Mutating an antibody Fv against thioredoxin

The target is thioredoxin from Cystobacterineae, whose residues appear without a prefix: MAGDVIELGDAEFQREVLESNEPVLVDFTATWCPPCRVLAPVIDSLAAEYKGRMKMAKLNVDDHPRTPEQYGIRAMPTLLFFKGGKVVKQVVGAVPRAKLEEAVRQVL

The starting Fv, with heavy (H:) and light (L:) chains each numbered sequentially, is: VH: QVQLVESGGGVVQPGRSLRLSCAASGFSISDGYMHWVRQAPGKGLEWVAVMSGSEGNTDYVDSVKGRFTISRDNSKNTLYLQMNRLRAEDTAVYYCARIPRYYYIFPGGGPGAPKAVWGQGTTVTVSS VL: DIQMTQSPSSLSASVGDRVTITCRASQGIRDRLGWYQQKPGKAPKRLIYAASILDSGVPSRFSGSGSGTEFTLTISSVQPEDFVTYYCLQYYSSRVTFGGGTKVEIK

Here is the predicted structure of the unmutated complex.
Amino acid sequence: MAGDVIELGDAEFQREVLESNEPVLVDFTATWCPPCRVLAPVIDSLAAEYKGRMKMAKLNVDDHPRTPEQYGIRAMPTLLFFKGGKVVKQVVGAVPRAKLEEAVRQVL
Amino acid sequence: QVQLVESGGGVVQPGRSLRLSCAASGFSISDGYMHWVRQAPGKGLEWVAVMSGSEGNTDYVDSVKGRFTISRDNSKNTLYLQMNRLRAEDTAVYYCARIPRYYYIFPGGGPGAPKAVWGQGTTVTVSS
Amino acid sequence: DIQMTQSPSSLSASVGDRVTITCRASQGIRDRLGWYQQKPGKAPKRLIYAASILDSGVPSRFSGSGSGTEFTLTISSVQPEDFVTYYCLQYYSSRVTFGGGTKVEIK
């Protein structure tokens, strides 16, 4: 139980993200990604804080390449915010918590 | 520093087998895509095989399917290429390589990539 | 597989010349294109990734452009150490593929 962040693959994306009744933040991440490691605890903290209001998920692009290709992901980390099955916001890079939380609030 | 070192090449007769090794240092081979690439004498670069990161999925160029097997030993941080039923056409320098598919955006903004890392190569000669 | 057609296969240039090498992909690969340099007897060295981003330590005379299916490597003023072989590489697919190479020769 690695906190409240859902691990996704290509197979789960439709159900867990596009069909979600909550807004969803998806962290597109990779194992060889130092800035992803900097961002990960921030996402964990926000997932706990916003439980029930925003679902937070991560997808490893090396293991699940179809979804990142579909959404044109080329840089790590990339955060996509989904609402009603559509991308409504994008944040690229390991940004400070305050900037990420501002983005979360804008989507809610 | 990141480094890849190949070994195991040699001169063998057609139909025989060799196993190549690629020892990695400065990074974990299980954290992303690792490749074997070969270069026949006087020729260009040809991709041979890939192994993906944590799940270890594999793929091969058609000419080696069923004959070559890519594998790894994570405890030794070493990639392998088992080459069976070798043919004269397999004569080449064999490189192992880390070929990153994505670049990073670091705190403060600029892009950076994981290093593309290649070994010095190991020579395989298949002749009678 | 994605075929990479690289041209020319060789070219001659004098020091200071502008050199242009092209690659065409058999299908769209977005910006997932790298340019590599290979000196005789050595492993390939990446110069450019994401079609246009210079790798660390690569001189600014090298530049890359293109997306989709058409890509160009340019050396704005060729130096003596640049008379070597160049390859493009698509890494859009995990089954990566190389262009046929371009040998840049001194005139």

Nothing was measured in a laboratory, and every structure and effect described here is computed.

Step 1 is H:Y33L/Y102L. H:Tyr33 hydrogen-bonds to the backbone of Asp62, while H:Tyr102 rests against Val61, Ile73, Arg74 and Met76. What the pair does is reduce predicted binding. The variant cannot be placed reliably on the target. Leucine lacks both the hydroxyl and the broad ring, and either substitution could be responsible.

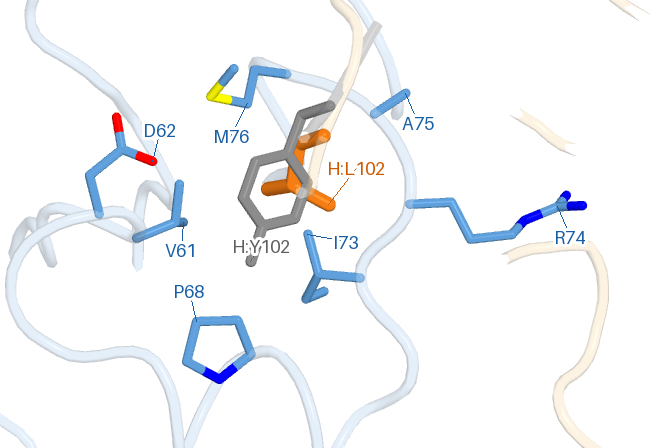
H:Y102L near Val61, Ile73, Arg74 and Met76, with the old side chain gray, the new one orange and the target blue. Only one of the repeated predictions is pictured each time, with dashes for its possible hydrogen bonds; the discussion ignores those that don't recur across predictions.

Step 2, again on the starting sequence, is H:S28Y/D31Q/Y104E. H:Ser28 grazes Trp32, H:Asp31 hydrogen-bonds to it, and H:Tyr104 covers the stretch from Trp32 to Pro35. The predicted effect on binding is unfavorable. No dependable pose emerges, though a charge facing this largely nonpolar patch is a plausible cause.

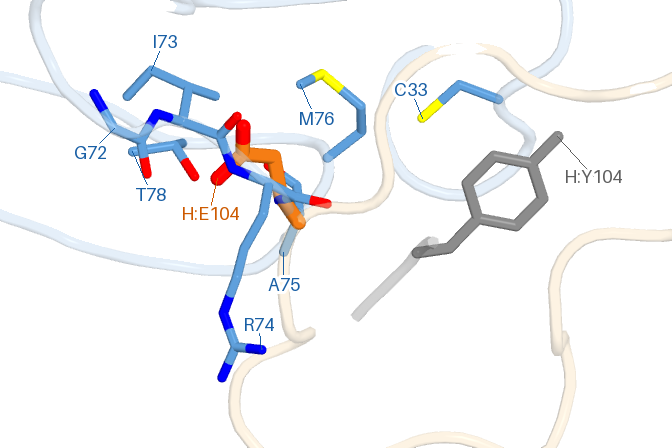
H:Y104E, laid onto the earlier design's pose, near Cys33, Ala75 and Met76.

Step 3, H:G32E/Y102F/Y104A, changes both of those heavy CDR3 tyrosines and a glycine lying close to Trp32 and Asp62. Predicted engagement with the target fades sharply. The pose is again uncertain. Alanine gives up a large packing surface and glutamate may repel Asp62, so the conservative phenylalanine cannot be judged separately.

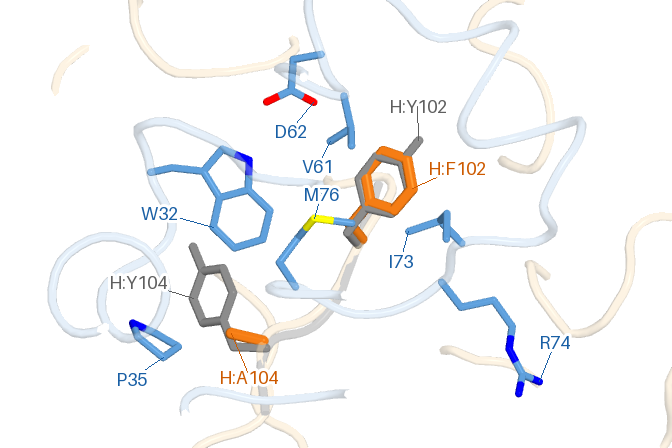
H:Y102F/Y104A with Trp32, Pro35, Val61 and Met76.

Step 4 is H:Y33W/E55K. H:Tyr33 contacts Asp62, and H:Glu55 sits against the like charge of Asp63. For predicted binding, the pair is beneficial, and the variant becomes the parent sequence. H:Trp33 hydrogen-bonds to Asp62 and reaches Pro65, while H:Lys55 lies against Asp63 and His64. Relief of charge repulsion probably helps, although neither mutation is tested alone.

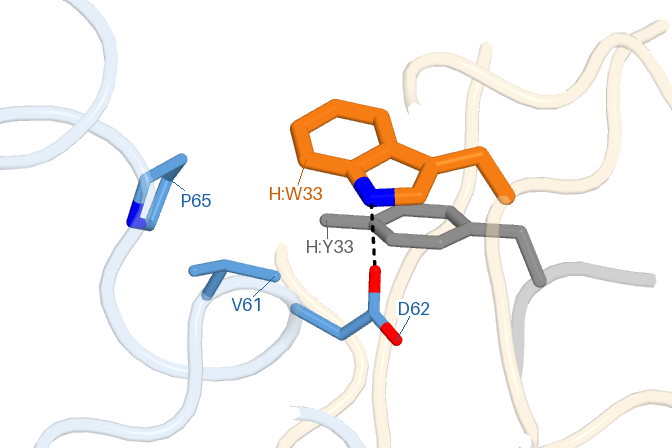
H:Y33W beside Val61, Asp62 and Pro65.

Step 5 combines H:Y102R with L:R32K. H:Tyr102 nestles among Trp32, Val61, Ile73, Arg74 and Met76, and L:Arg32 hydrogen-bonds to the Ile73 backbone. These mutations greatly reduce predicted binding. The modelled placement is unreliable, but arginine would bring a positive charge into a mostly hydrophobic site beside Arg74, and lysine might miss the backbone bond.

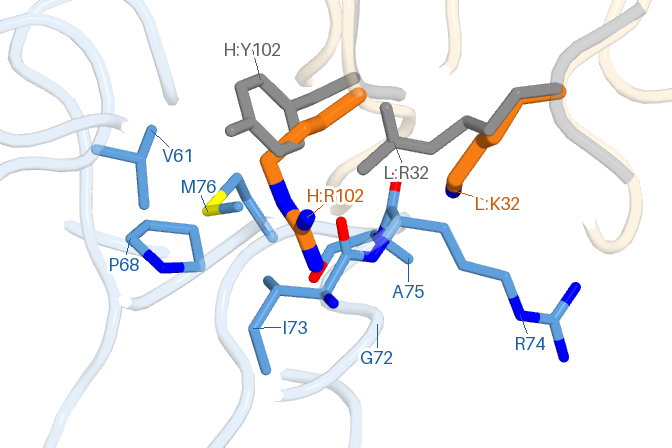
H:Y102R and L:R32K, laid onto the earlier design's pose, near Val61, Ile73, Arg74 and Met76.

Step 6 is H:F106G. This phenylalanine touched Pro35 in the starting complex but has no lasting target contact in the parent sequence. The computed effect on binding is favorable, and the mutation is kept. Glycine makes no contact either, so the interface does not explain the gain. It may let the loop settle more comfortably.

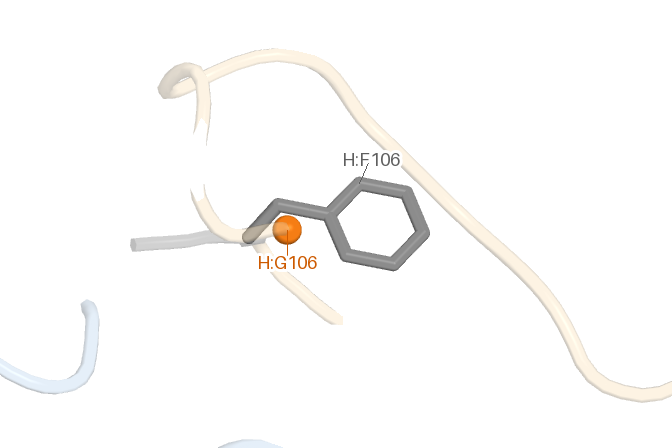
H:F106G, with no target residue close enough to be drawn.

Step 7 combines H:W33Y/N57R with L:Y92L. H:Trp33 contacts Asp62 and Pro65, H:Asn57 brushes Asp63, and L:Tyr92 hydrogen-bonds to Glu69. Predicted engagement remains about steady, and the parent sequence stands. H:Arg57 bonds to the backbones of Asp62 and Asp63, but H:Tyr33 keeps only its packing on Asp62 and L:Leu92 scarcely reaches Glu69. Gains and losses may cancel.

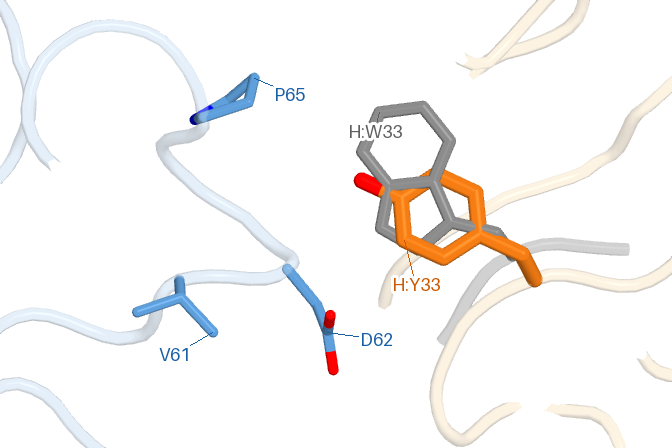
H:W33Y beside Val61, Asp62 and Pro65.

Step 8 is H:S54N/Y103W/Y104E. H:Ser54 hydrogen-bonds to Asp63, H:Tyr103 pairs its backbone with Arg74 and Met76, and H:Tyr104 lies over Trp32, Pro34, Pro35 and Met76. For predicted binding, the combination is highly detrimental. H:Trp103 preserves the pairing, whereas H:Asn54 retains only a backbone-mediated bond and H:Glu104 loses Pro34 and Met76. As in step 2, glutamate seems poorly suited to the nonpolar patch.

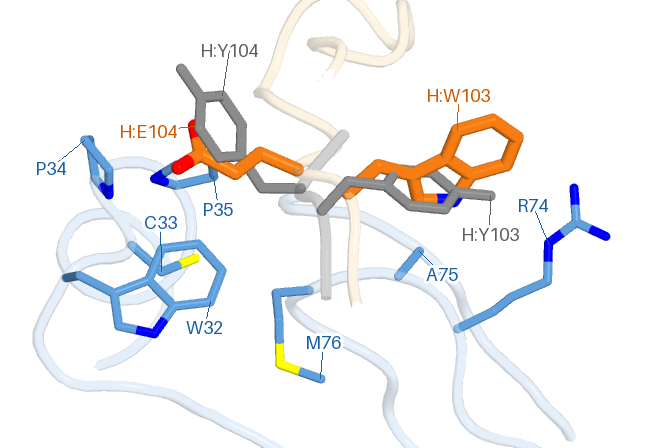
H:Y103W/Y104E with Trp32, Pro34, Pro35, Arg74 and Met76.

Step 9 pairs H:N57R with L:Y92L, replacing the asparagine near Asp63 and the tyrosine bonded to Glu69. This leaves predicted binding about as it was, and neither mutation is kept. The arginine bonds to the Asp63 backbone, while the Glu69 bond disappears and H:Trp33 loses its packing on Asp62. The exchange appears roughly even.

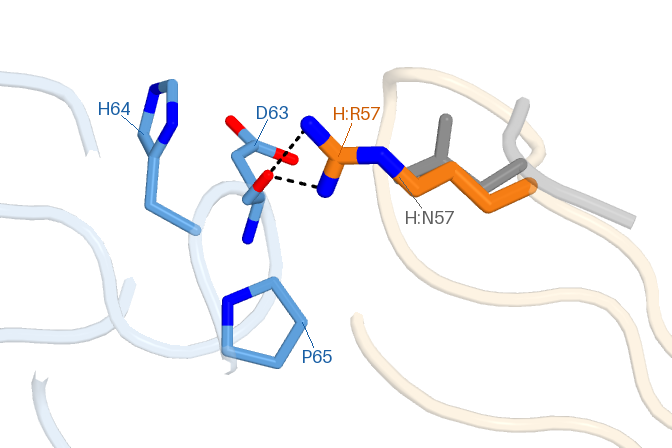
H:N57R near Asp63, His64 and Pro65.

Step 10 combines H:D31Y/Y104D with L:D31Y. H:Asp31 hydrogen-bonds to Thr31, H:Tyr104 covers the Trp32 patch, and L:Asp31 forms a salt bridge with Arg74. The predicted effect on binding is strongly unfavorable. Both new tyrosines find packing partners, but the hydrogen bond and salt bridge are gone, and H:Asp104 loses Pro34 and Met76. The added packing probably cannot repay these losses.

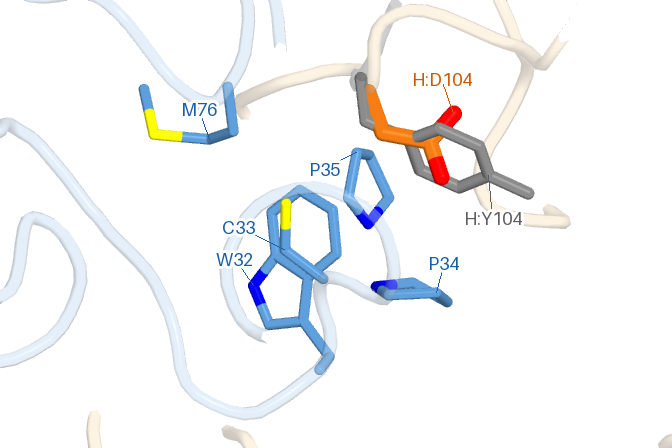
H:Y104D with Trp32, Pro34, Pro35 and Met76.

Step 11 combines H:D31T with L:D31Y/R32Y. The original residues bond to Thr31, Arg74 and the Ile73 backbone, respectively. Modelled engagement falls steeply. L:Tyr32 maintains the backbone bond, but H:Thr31 makes only glancing contact and L:Tyr31 merely leans on Arg74. With H:Tyr104 intact here, the result suggests that these polar residues matter too, perhaps especially the salt bridge.

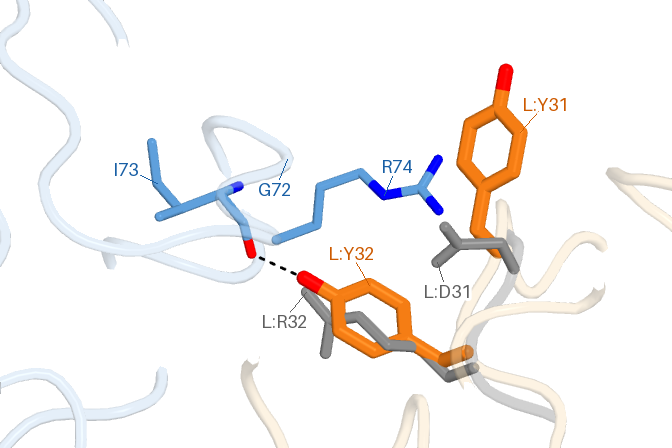
L:D31Y/R32Y beside Gly72, Ile73 and Arg74.

Step 12 is H:G53H, at a glycine just within reach of Asp62 and Asp63. For predicted binding, it is detrimental. Histidine packs against Asp62 and hydrogen-bonds to Asp63, so the contacts do not account for the loss. The CDR2 turn may need glycine's small size or backbone freedom.

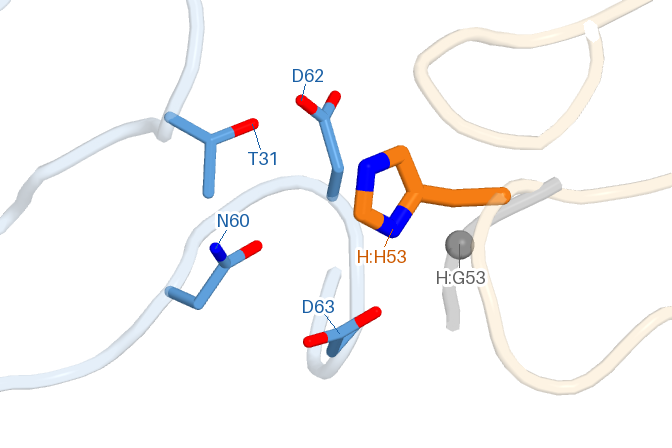
H:G53H near Thr31, Asn60, Asp62 and Asp63.

Step 13 is H:Y103V/P114Y. H:Tyr103 lies against Arg74 and Ala75, and H:Pro114 against Trp32. The pair leaves predicted binding essentially unchanged and is not kept. H:Val103 retains the backbone bonds to Arg74 and Met76. Some packing on Trp32 is lost, while H:Ile105 gains a backbone bond to Ala94. Position 103 appears to work mainly through its main chain.

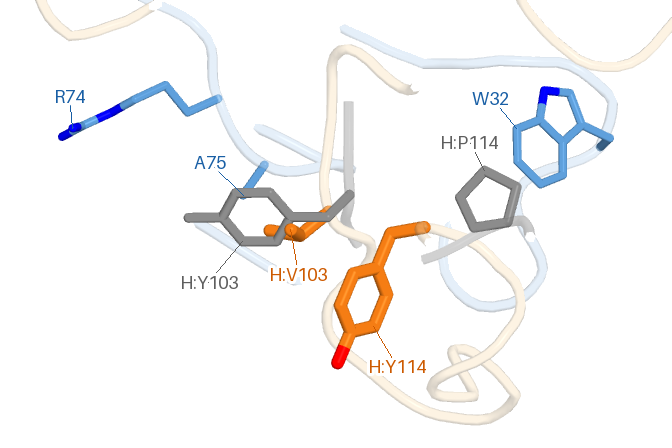
H:Y103V/P114Y with Trp32, Arg74 and Ala75.

Step 14 is L:Y92L alone, replacing the tyrosine that packs and bonds against Glu69. The computed effect on binding is about null, so the parent sequence stays. Leucine hardly reaches Glu69, which implies that this hydrogen bond contributes little, perhaps because water can replace it.

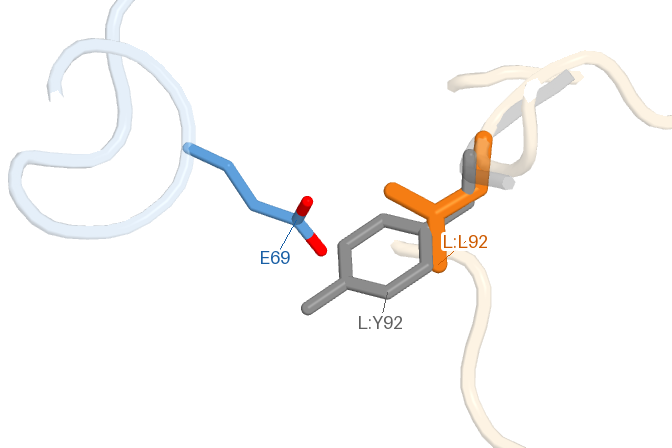
L:Y92L beside Glu69.

Step 15 is H:W33Y/N57R/G110T. H:Trp33 contacts Asp62 and Pro65, H:Asn57 skims Asp63, and H:Gly110 has no stable target contact. Predicted engagement intensifies, and this variant becomes the parent sequence. H:Tyr33 packs on Asp62, while H:Arg57 bonds to the Asp62 and Asp63 backbones and takes over the Pro65 contact. H:Thr110 stays clear of the target. Comparison with step 7 hints that it helps shape the loop, but that variant also carried L:Y92L, so the credit remains uncertain.

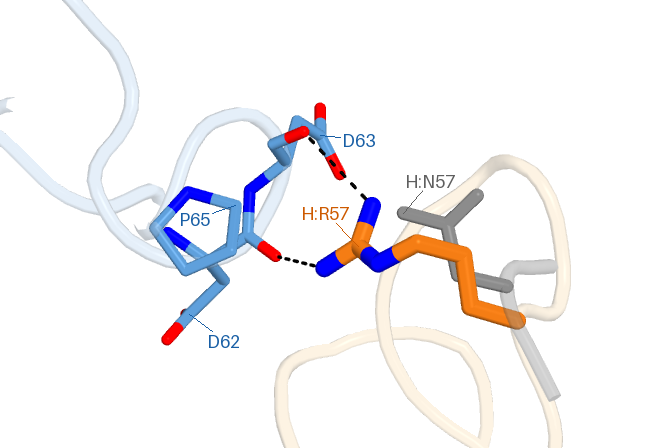
H:N57R with Asp62, Asp63 and Pro65.

Step 16 is H:R101Y, at an arginine that only brushes Pro65. The mutation is strongly detrimental to predicted binding. Tyrosine makes no lasting target contact, and so small a change in contacts cannot explain the result. Arginine may support the CDR3 conformation or complement the nearby acidic surface.

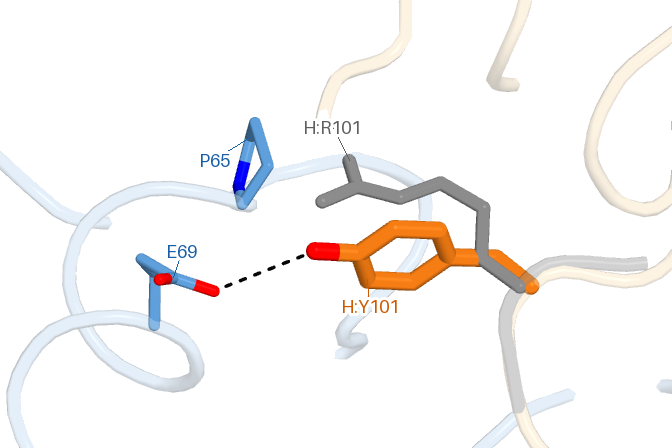
H:R101Y near Pro65 and Glu69.

Step 17 is H:Y104Q/P114S. Both original residues press on Trp32, and the tyrosine also covers Pro34, Pro35 and Met76. Together the mutations sharply reduce predicted binding. Glutamine retains only Pro35, and serine barely reaches Trp32. Since glutamine is uncharged, lost nonpolar surface is a likely theme across the position 104 variants, although each includes other mutations.

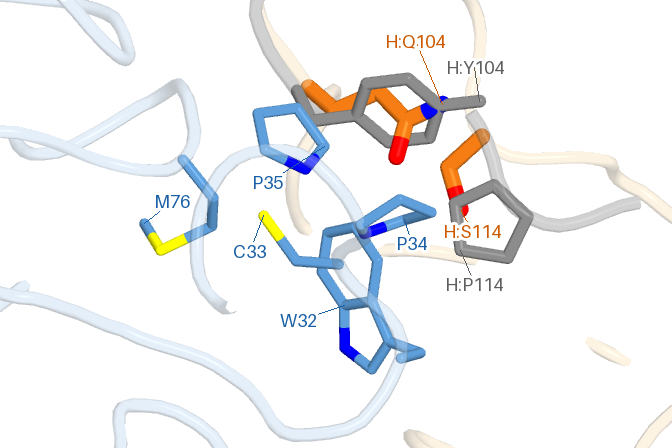
H:Y104Q/P114S with Trp32, Pro34, Pro35 and Met76.

The best design comes from step 15 and differs from the start by H:E55K/N57R/F106G/G110T. It has a confidently modelled interface and far better predicted binding. Its sequence is: VH: QVQLVESGGGVVQPGRSLRLSCAASGFSISDGYMHWVRQAPGKGLEWVAVMSGSKGRTDYVDSVKGRFTISRDNSKNTLYLQMNRLRAEDTAVYYCARIPRYYYIGPGGTPGAPKAVWGQGTTVTVSS VL: DIQMTQSPSSLSASVGDRVTITCRASQGIRDRLGWYQQKPGKAPKRLIYAASILDSGVPSRFSGSGSGTEFTLTISSVQPEDFVTYYCLQYYSSRVTFGGGTKVEIK

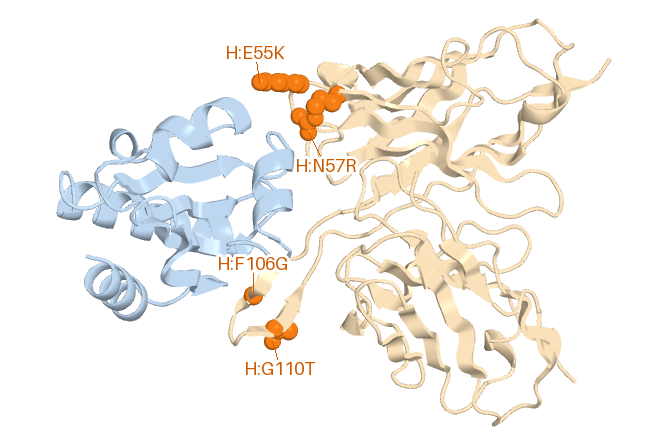
The final complex, with the target pale blue, the binder pale orange and side chains that differ from the start as orange spheres.

Against this thioredoxin, the predictions favor a heavy CDR3 with large aromatic side chains at H:102, among Val61, Ile73 and Met76, and at H:104, over Trp32, Pro34 and Pro35. The backbones of H:103 and H:Ile105 pair with the Arg74 to Met76 segment, and the side chain at H:103 seems to have some latitude. Around this core, the favored design places positive residues at H:55 and H:57 near Asp62 and Asp63, and keeps H:Asp31 at Thr31 and L:Asp31 opposite Arg74. Arginine at H:101 and glycine at H:53 and H:106 are preferred despite little direct contact, whereas the tyrosine at L:92 is dispensable.

The predictions argue against small or strongly polar replacements for the central tyrosines, an acidic side chain beside Asp63, and trading the Arg74 salt bridge for packing. A side chain that adds contacts does not necessarily improve predicted binding.